# Point mutations in a minibinder against a DUF1367 family protein

The target is a DUF1367 family protein from Gammaproteobacteria.

Target sequence: MAELVLLKGLSGLVPYNPESEEIIKNLKLGAIIQAKFNQPRNPQFHRKFMALLNLAFDHFEPKPIVYNEVAIVPEKNFEEFRRWVTIRAGFFDFIGYPNGTYRARAKSISFANMDEQEFSHLYSKAIDVLLEDVLNDYETYDQVESTVNKIIGFA

Starting binder sequence: DKKEESKKILERLEKEVKELQENPNPSKEEIEDVKMEVSYAKDDVEEYLYPANGKPKLSEEFAEYALKKLQKLYNILKEMLQ

This is the structural model for those sequences.
Amino acid sequence: MAELVLLKGLSGLVPYNPESEEIIKNLKLGAIIQAKFNQPRNPQFHRKFMALLNLAFDHFEPKPIVYNEVAIVPEKNFEEFRRWVTIRAGFFDFIGYPNGTYRARAKSISFANMDEQEFSHLYSKAIDVLLEDVLNDYETYDQVESTVNKIIGFA
Amino acid sequence: DKKEESKKILERLEKEVKELQENPNPSKEEIEDVKMEVSYAKDDVEEYLYPANGKPKLSEEFAEYALKKLQKLYNILKEMLQ
Repeated sequence: MAELVLLKGLSGLVPYNPESEEIIKNLKLGAIIQAKFNQPRNPQFHRKFMALLNLAFDHFEPKPIVYNEVAIVPEKNFEEFRRWVTIRAGFFDFIGYPNGTYRARAKSISFANMDEQEFSHLYSKAIDVLLEDVLNDYETYDQVESTVNKIIGFA
Repeated sequence: DKKEESKKILERLEKEVKELQENPNPSKEEIEDVKMEVSYAKDDVEEYLYPANGKPKLSEEFAEYALKKLQKLYNILKEMLQ
């Protein structure tokens, strides 16, 4: 299976590098090609998402619970919080069990498992989730974006 | 140390995959669970490489090594489910 790297130009998709140019050159004139595309992940956008999550993670403390008549403050864990946000943003699979019960399992956000378009949607939905449930001091999407951009600029 | 933590997780996942490969009748549920653990390990390595503060907790060389090994484990598990 051939692997191409393409650039979207004004007139369409063109080869981005000499290896891709050679692959296209070797296609027969008039050939019909079936292809699947993904958009490569941007590490700086991943960093931006981590900044959003850290902002929100610092914004809450778990409420005490009672277990066996003892008050316990539940632990918060960043990776579990990331998964909770990912699920709430709509990026999960249903996992079924033998008795018809089920749970949601957060999708992986790794560069190999999620392309840049999917990740962009996750990011936008995550802001909405966090505004509703966590970032009580914030009123708008743009306020959250502005704060995240300042965090990235100072890092 | 995130490098040491990542090495330990890699070693555990390699062992778990080997045990599944040697099992004559592994359950699909067990394979799926380990595959998801591998996927979450990728998430963690990428978090450590590209943290919010821009100061990586892993070298690029080690992160690339770890992600390549994790992808190989993922592919083995994916094939076992087919």

All structures and effects on binding are computed rather than measured.

## 1. Glu47Leu

Glu47Leu severely underperforms the starting parent in silico. Glu47, on binder helix 2, lies against target Met50 and Phe78 and forms a salt bridge with Arg82, close to the like-charged Glu79. With leucine, the binder cannot be placed reliably, suggesting that hydrophobic contact cannot replace the polar interaction.

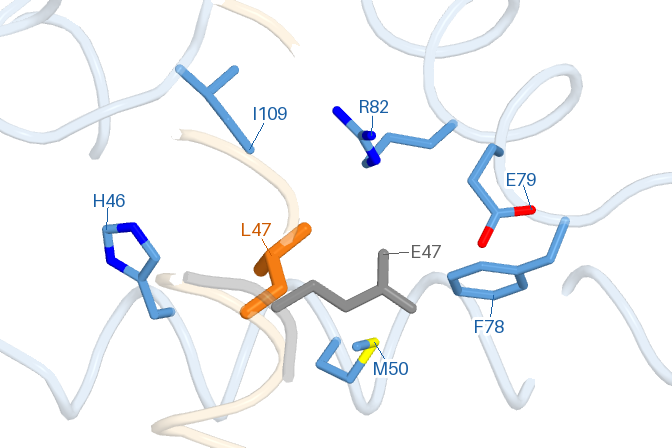
Glu47Leu, with the old side chain gray, the new one orange, and target residues including Met50, Phe78, Glu79 and Arg82 blue. These views use one predicted model apiece and draw its polar contacts as dashes; the text goes by what most predictions agree on, which may be fewer bonds.

## 2. Asn53Asp

Computed binding goes up with Asn53Asp, and this variant becomes the parent. Either loop residue only grazes target Arg47 and Ala155, while binder Tyr50 loses contact with target His46. A negative charge near Arg47 may help, but the contacts do not explain the gain.

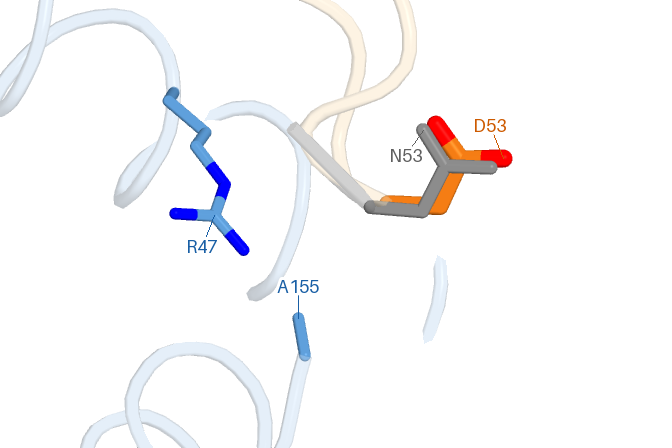
Asn53Asp beside target Arg47 and Ala155.

## 3. Tyr50Val

Predicted affinity is far lower for Tyr50Val. The parent's loop tyrosine rests against target Pro43 and Phe111. With valine, the binder sits differently, and the backbone at position 50 hydrogen-bonds to target Arg105. A short, branched side chain probably cannot cover the surface that the ring does.

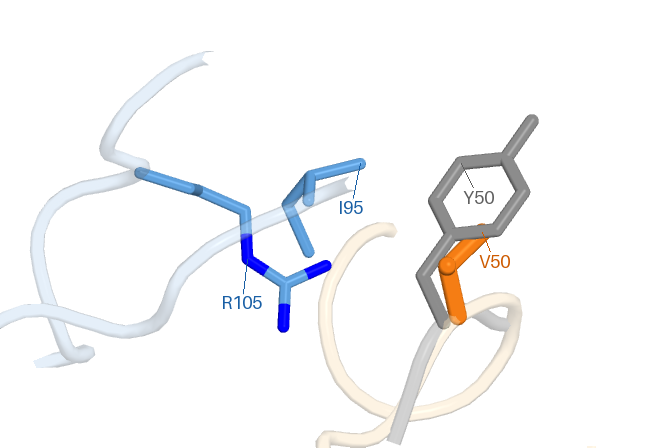
Tyr50Val with target Ile95 and Arg105, the parent overlaid on the new pose.

## 4. Ala52Leu

Ala52Leu is predicted to be very harmful. The loop alanine fits against target Met50, Ala51 and Asn54, and its backbone hydrogen-bonds to Arg47. Leucine instead meets target Asp93 in a rearranged complex, which suggests that the original site has little spare room.

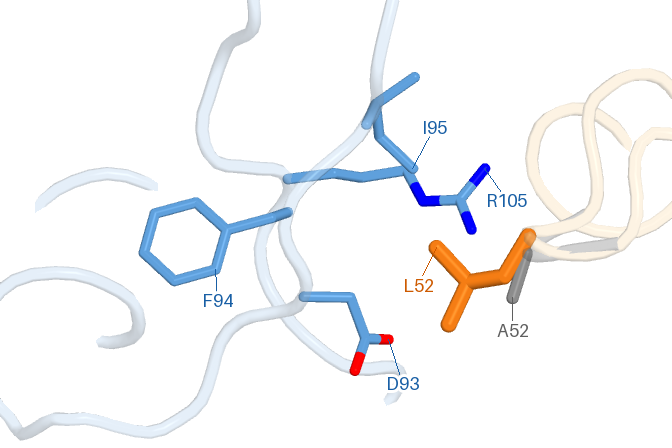
Ala52Leu with target Asp93, Phe94, Ile95 and Arg105, the parent overlaid on the new pose.

## 5. Tyr40Phe

With Tyr40Phe, computed binding goes down. Tyr40, on binder helix 2, leans on target Arg83 and hydrogen-bonds to the backbone of Ala106. Phenylalanine lacks the hydroxyl for that bond, and the binder shifts, bringing the ring against target His46, Met50, Arg82, Ile109 and Ser110. The hydroxyl may help hold the helix in register.

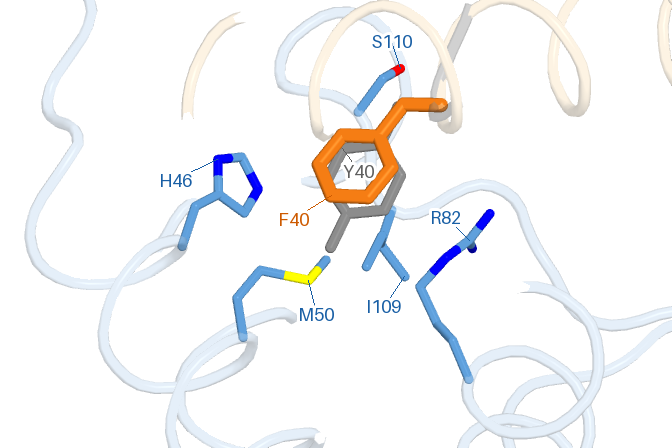
Tyr40Phe with target His46, Met50, Arg82, Ile109 and Ser110, the parent overlaid on the new pose.

## 6. Gly54Glu

The Gly54Glu variant underperforms by a wide margin in silico. The loop glycine makes only glancing contact with target Arg47, yet its replacement leaves no dependable binding geometry. The contacts offer no explanation, although the loop may need a backbone conformation that favors glycine.

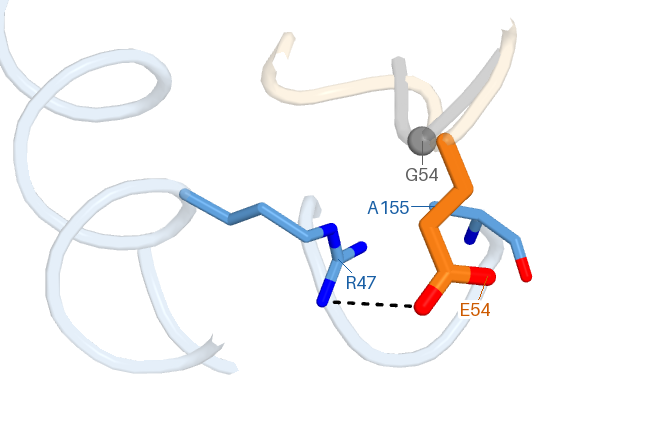
Gly54Glu near target Arg47 and Ala155.

## 7. Glu47Gln

Glu47Gln greatly outperforms the parent in silico and is carried forward. Glutamine keeps the contacts with target Met50 and Phe78 and trades the Arg82 salt bridge for hydrogen bonds to both Glu79 and Arg82. The likely benefit is relief of repulsion from Glu79: a neutral amide can donate a hydrogen bond to the acid while accepting one from the arginine.

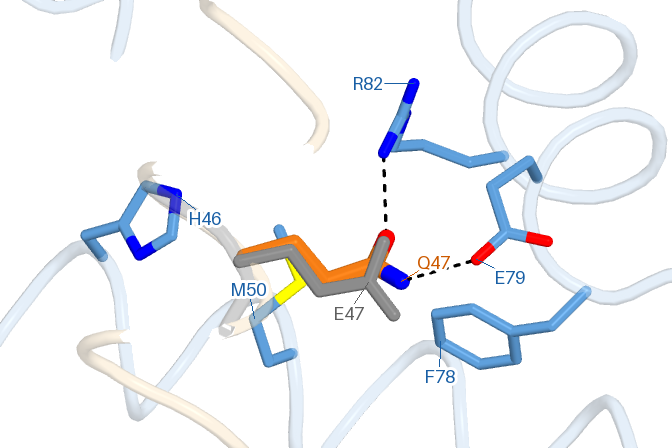
Glu47Gln among target Met50, Phe78, Glu79 and Arg82.

## 8. Gln47Phe

Computed binding drops sharply with Gln47Phe. The ring touches target His46, Phe49, Met50, Arg82 and Ile109, but the hydrogen bonds to Glu79 and Arg82 disappear. A new salt bridge between binder Asp33 and target Arg105 does not compensate. As with leucine, the result points to a need for a polar group here.

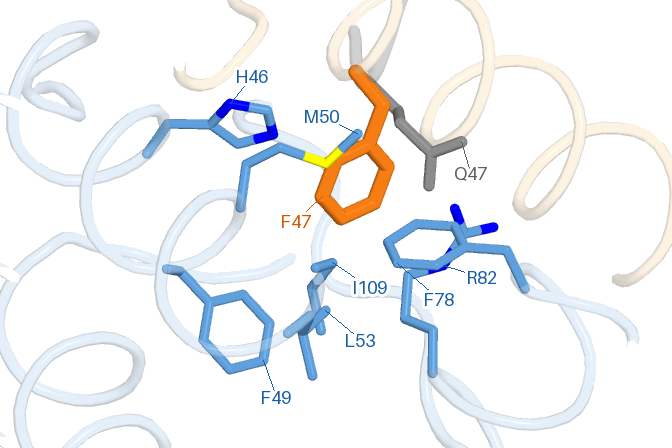
Gln47Phe among target His46, Phe49, Met50, Arg82 and Ile109.

## 9. Glu46Gln

Glu46Gln has much lower predicted affinity than the parent. Glu46, on binder helix 2, lies along target Ser110 and Phe111 and hydrogen-bonds to the Phe111 backbone. Glutamine loses these contacts and merely brushes target Arg105, while binder Ser39, Lys42 and Ala52 also lose contacts. The target's backbone NH probably favors a carboxylate, the stronger acceptor.

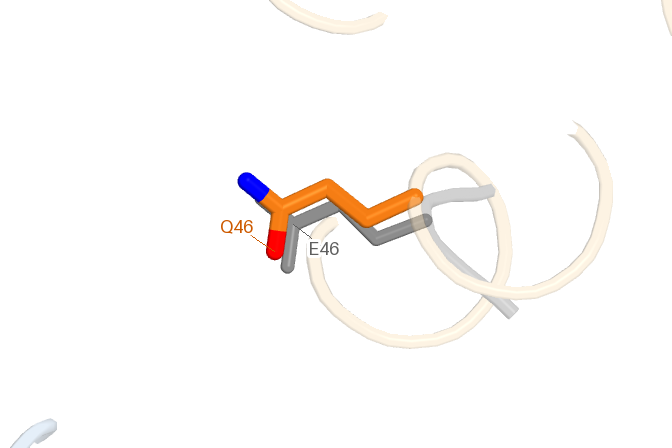
Glu46Gln with the parent overlaid on the new pose and no target residue near enough to draw.

## 10. Lys42Met

Lys42Met is predicted to be helpful and joins Asn53Asp + Glu47Gln in the parent. Both side chains reach from helix 2 to target Ser110, and binder Ser39 loses its hydrogen bond to target Asn113, so the contacts do not account for the improvement. An uncharged side chain may simply be easier to shield from water.

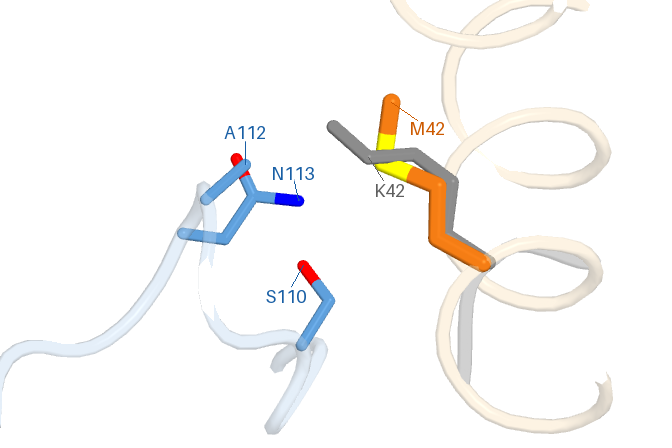
Lys42Met beside target Ser110, Ala112 and Asn113.

## 11. Met36Phe

Predicted affinity is lower with Met36Phe. The methionine, on binder helix 2, touches target Arg105 and Ser108, whereas phenylalanine retains only Arg105. Gains elsewhere, including a salt bridge from binder Asp44 to target Arg83, do not offset the change. A flexible chain may follow this surface better than a rigid ring.

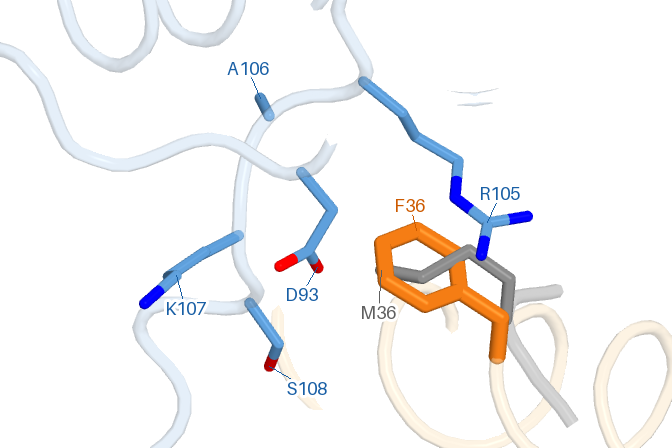
Met36Phe near target Arg105, Ala106, Lys107 and Ser108.

## 12. Tyr50His

In silico, Tyr50His underperforms heavily. The current parent's tyrosine contacts target Pro43, His46 and Phe111. Histidine, like valine, gives a repositioned binder with a backbone hydrogen bond to target Arg105. A smaller, more polar ring appears insufficient for this patch.

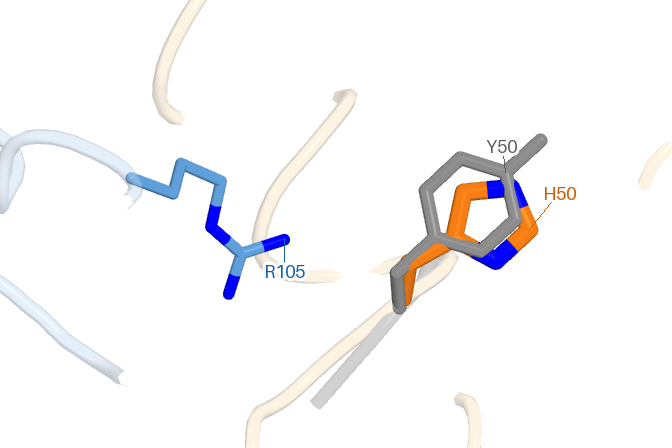
Tyr50His with target Arg105, the parent overlaid on the new pose.

## 13. Asp33Leu

Asp33Leu sends computed binding steeply down. The aspartate, on binder helix 2, only just reaches target Arg105, and leucine makes no consistent contact with the target. So small a contact change hardly explains the loss, though longer-range attraction to the arginine may matter.

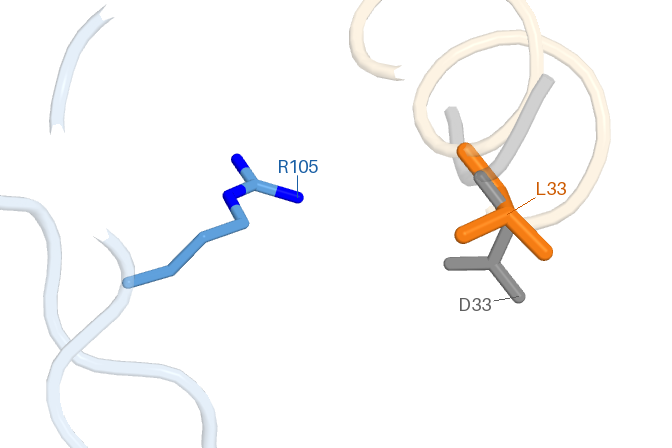
Asp33Leu near target Arg105.

## 14. Asp43Arg

Asp43Arg is predicted to be highly harmful. From binder helix 2, Asp43 hydrogen-bonds to target Ser108 and to the backbone of Ile109 and Ser110. The arginine variant yields no convincing complex. A long, positive side chain presumably cannot replace a compact acceptor against this loop, and nearby target Arg82 may repel it.

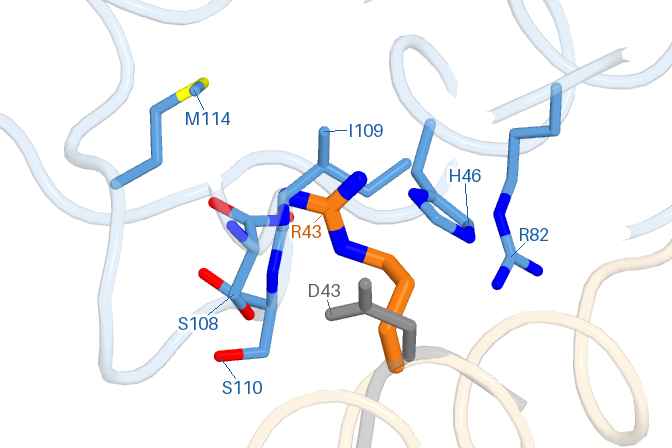
Asp43Arg overlaid on the parent's pose, with target Arg82, Ser108, Ile109 and Ser110.

## 15. Glu46Leu

For Glu46Leu, predicted affinity is much lower. Leucine stays against target Ser110 and Phe111 and adds His46, but cannot hydrogen-bond to the Phe111 backbone. Binder Tyr50 also loses contact with target Phe111. Together with the glutamine result, this suggests that the carboxylate matters more than filling the space.

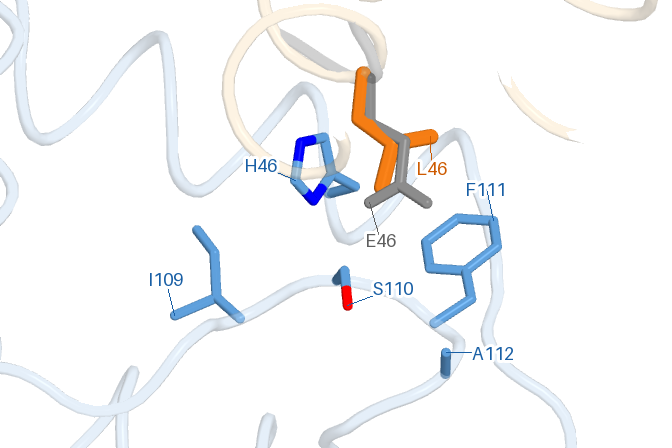
Glu46Leu beside target His46, Ser110 and Phe111.

## 16. Ala52Thr

Ala52Thr strongly underperforms the parent in silico. Threonine preserves the contacts with target Met50, Ala51 and Asn54 and adds a hydrogen bond to Asn54, but its backbone no longer bonds to target Arg47. Extra bulk, also suspected for leucine, may keep the binder loop from seating closely.

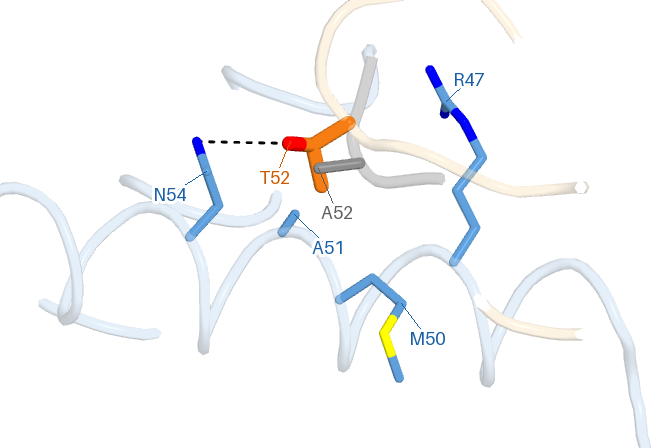
Ala52Thr against target Arg47, Met50, Ala51 and Asn54.

## Final design and target preferences

The best design carries Lys42Met + Glu47Gln + Asn53Asp. Its predicted affinity is far higher than that of the starting binder, and its interface is modelled with confidence.

Final binder sequence: DKKEESKKILERLEKEVKELQENPNPSKEEIEDVKMEVSYAMDDVEQYLYPADGKPKLSEEFAEYALKKLQKLYNILKEMLQ

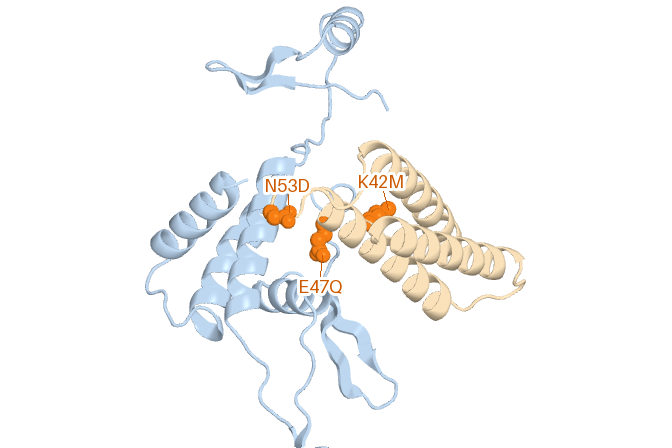
The final complex, with the target pale blue, the binder pale orange, and the side chains of Lys42Met + Glu47Gln + Asn53Asp as orange spheres.

The predictions favor a binder helix that presents the carboxylates of Asp43 and Glu46 to the target loop from Ser108 to Phe111, and the Tyr40 hydroxyl to the backbone of target Ala106. Where target Glu79 and Arg82 place opposite charges together, neutral, polar glutamine suits binder position 47 best among the residues tried. Methionine is preferred at binder positions 36 and 42, and aspartate at the peripheral positions 33 and 53, each near a target arginine.

In the binder loop, the predictions favor the large ring of Tyr50 against target Pro43, His46 and Phe111, together with small residues at Ala52 and Gly54. They argue against hydrophobic side chains at binder positions 33, 46 and 47, a neutral amide at 46, charge reversal at 43, phenylalanine at 36 or 40, a smaller residue at 50, and added bulk at 52 or 54.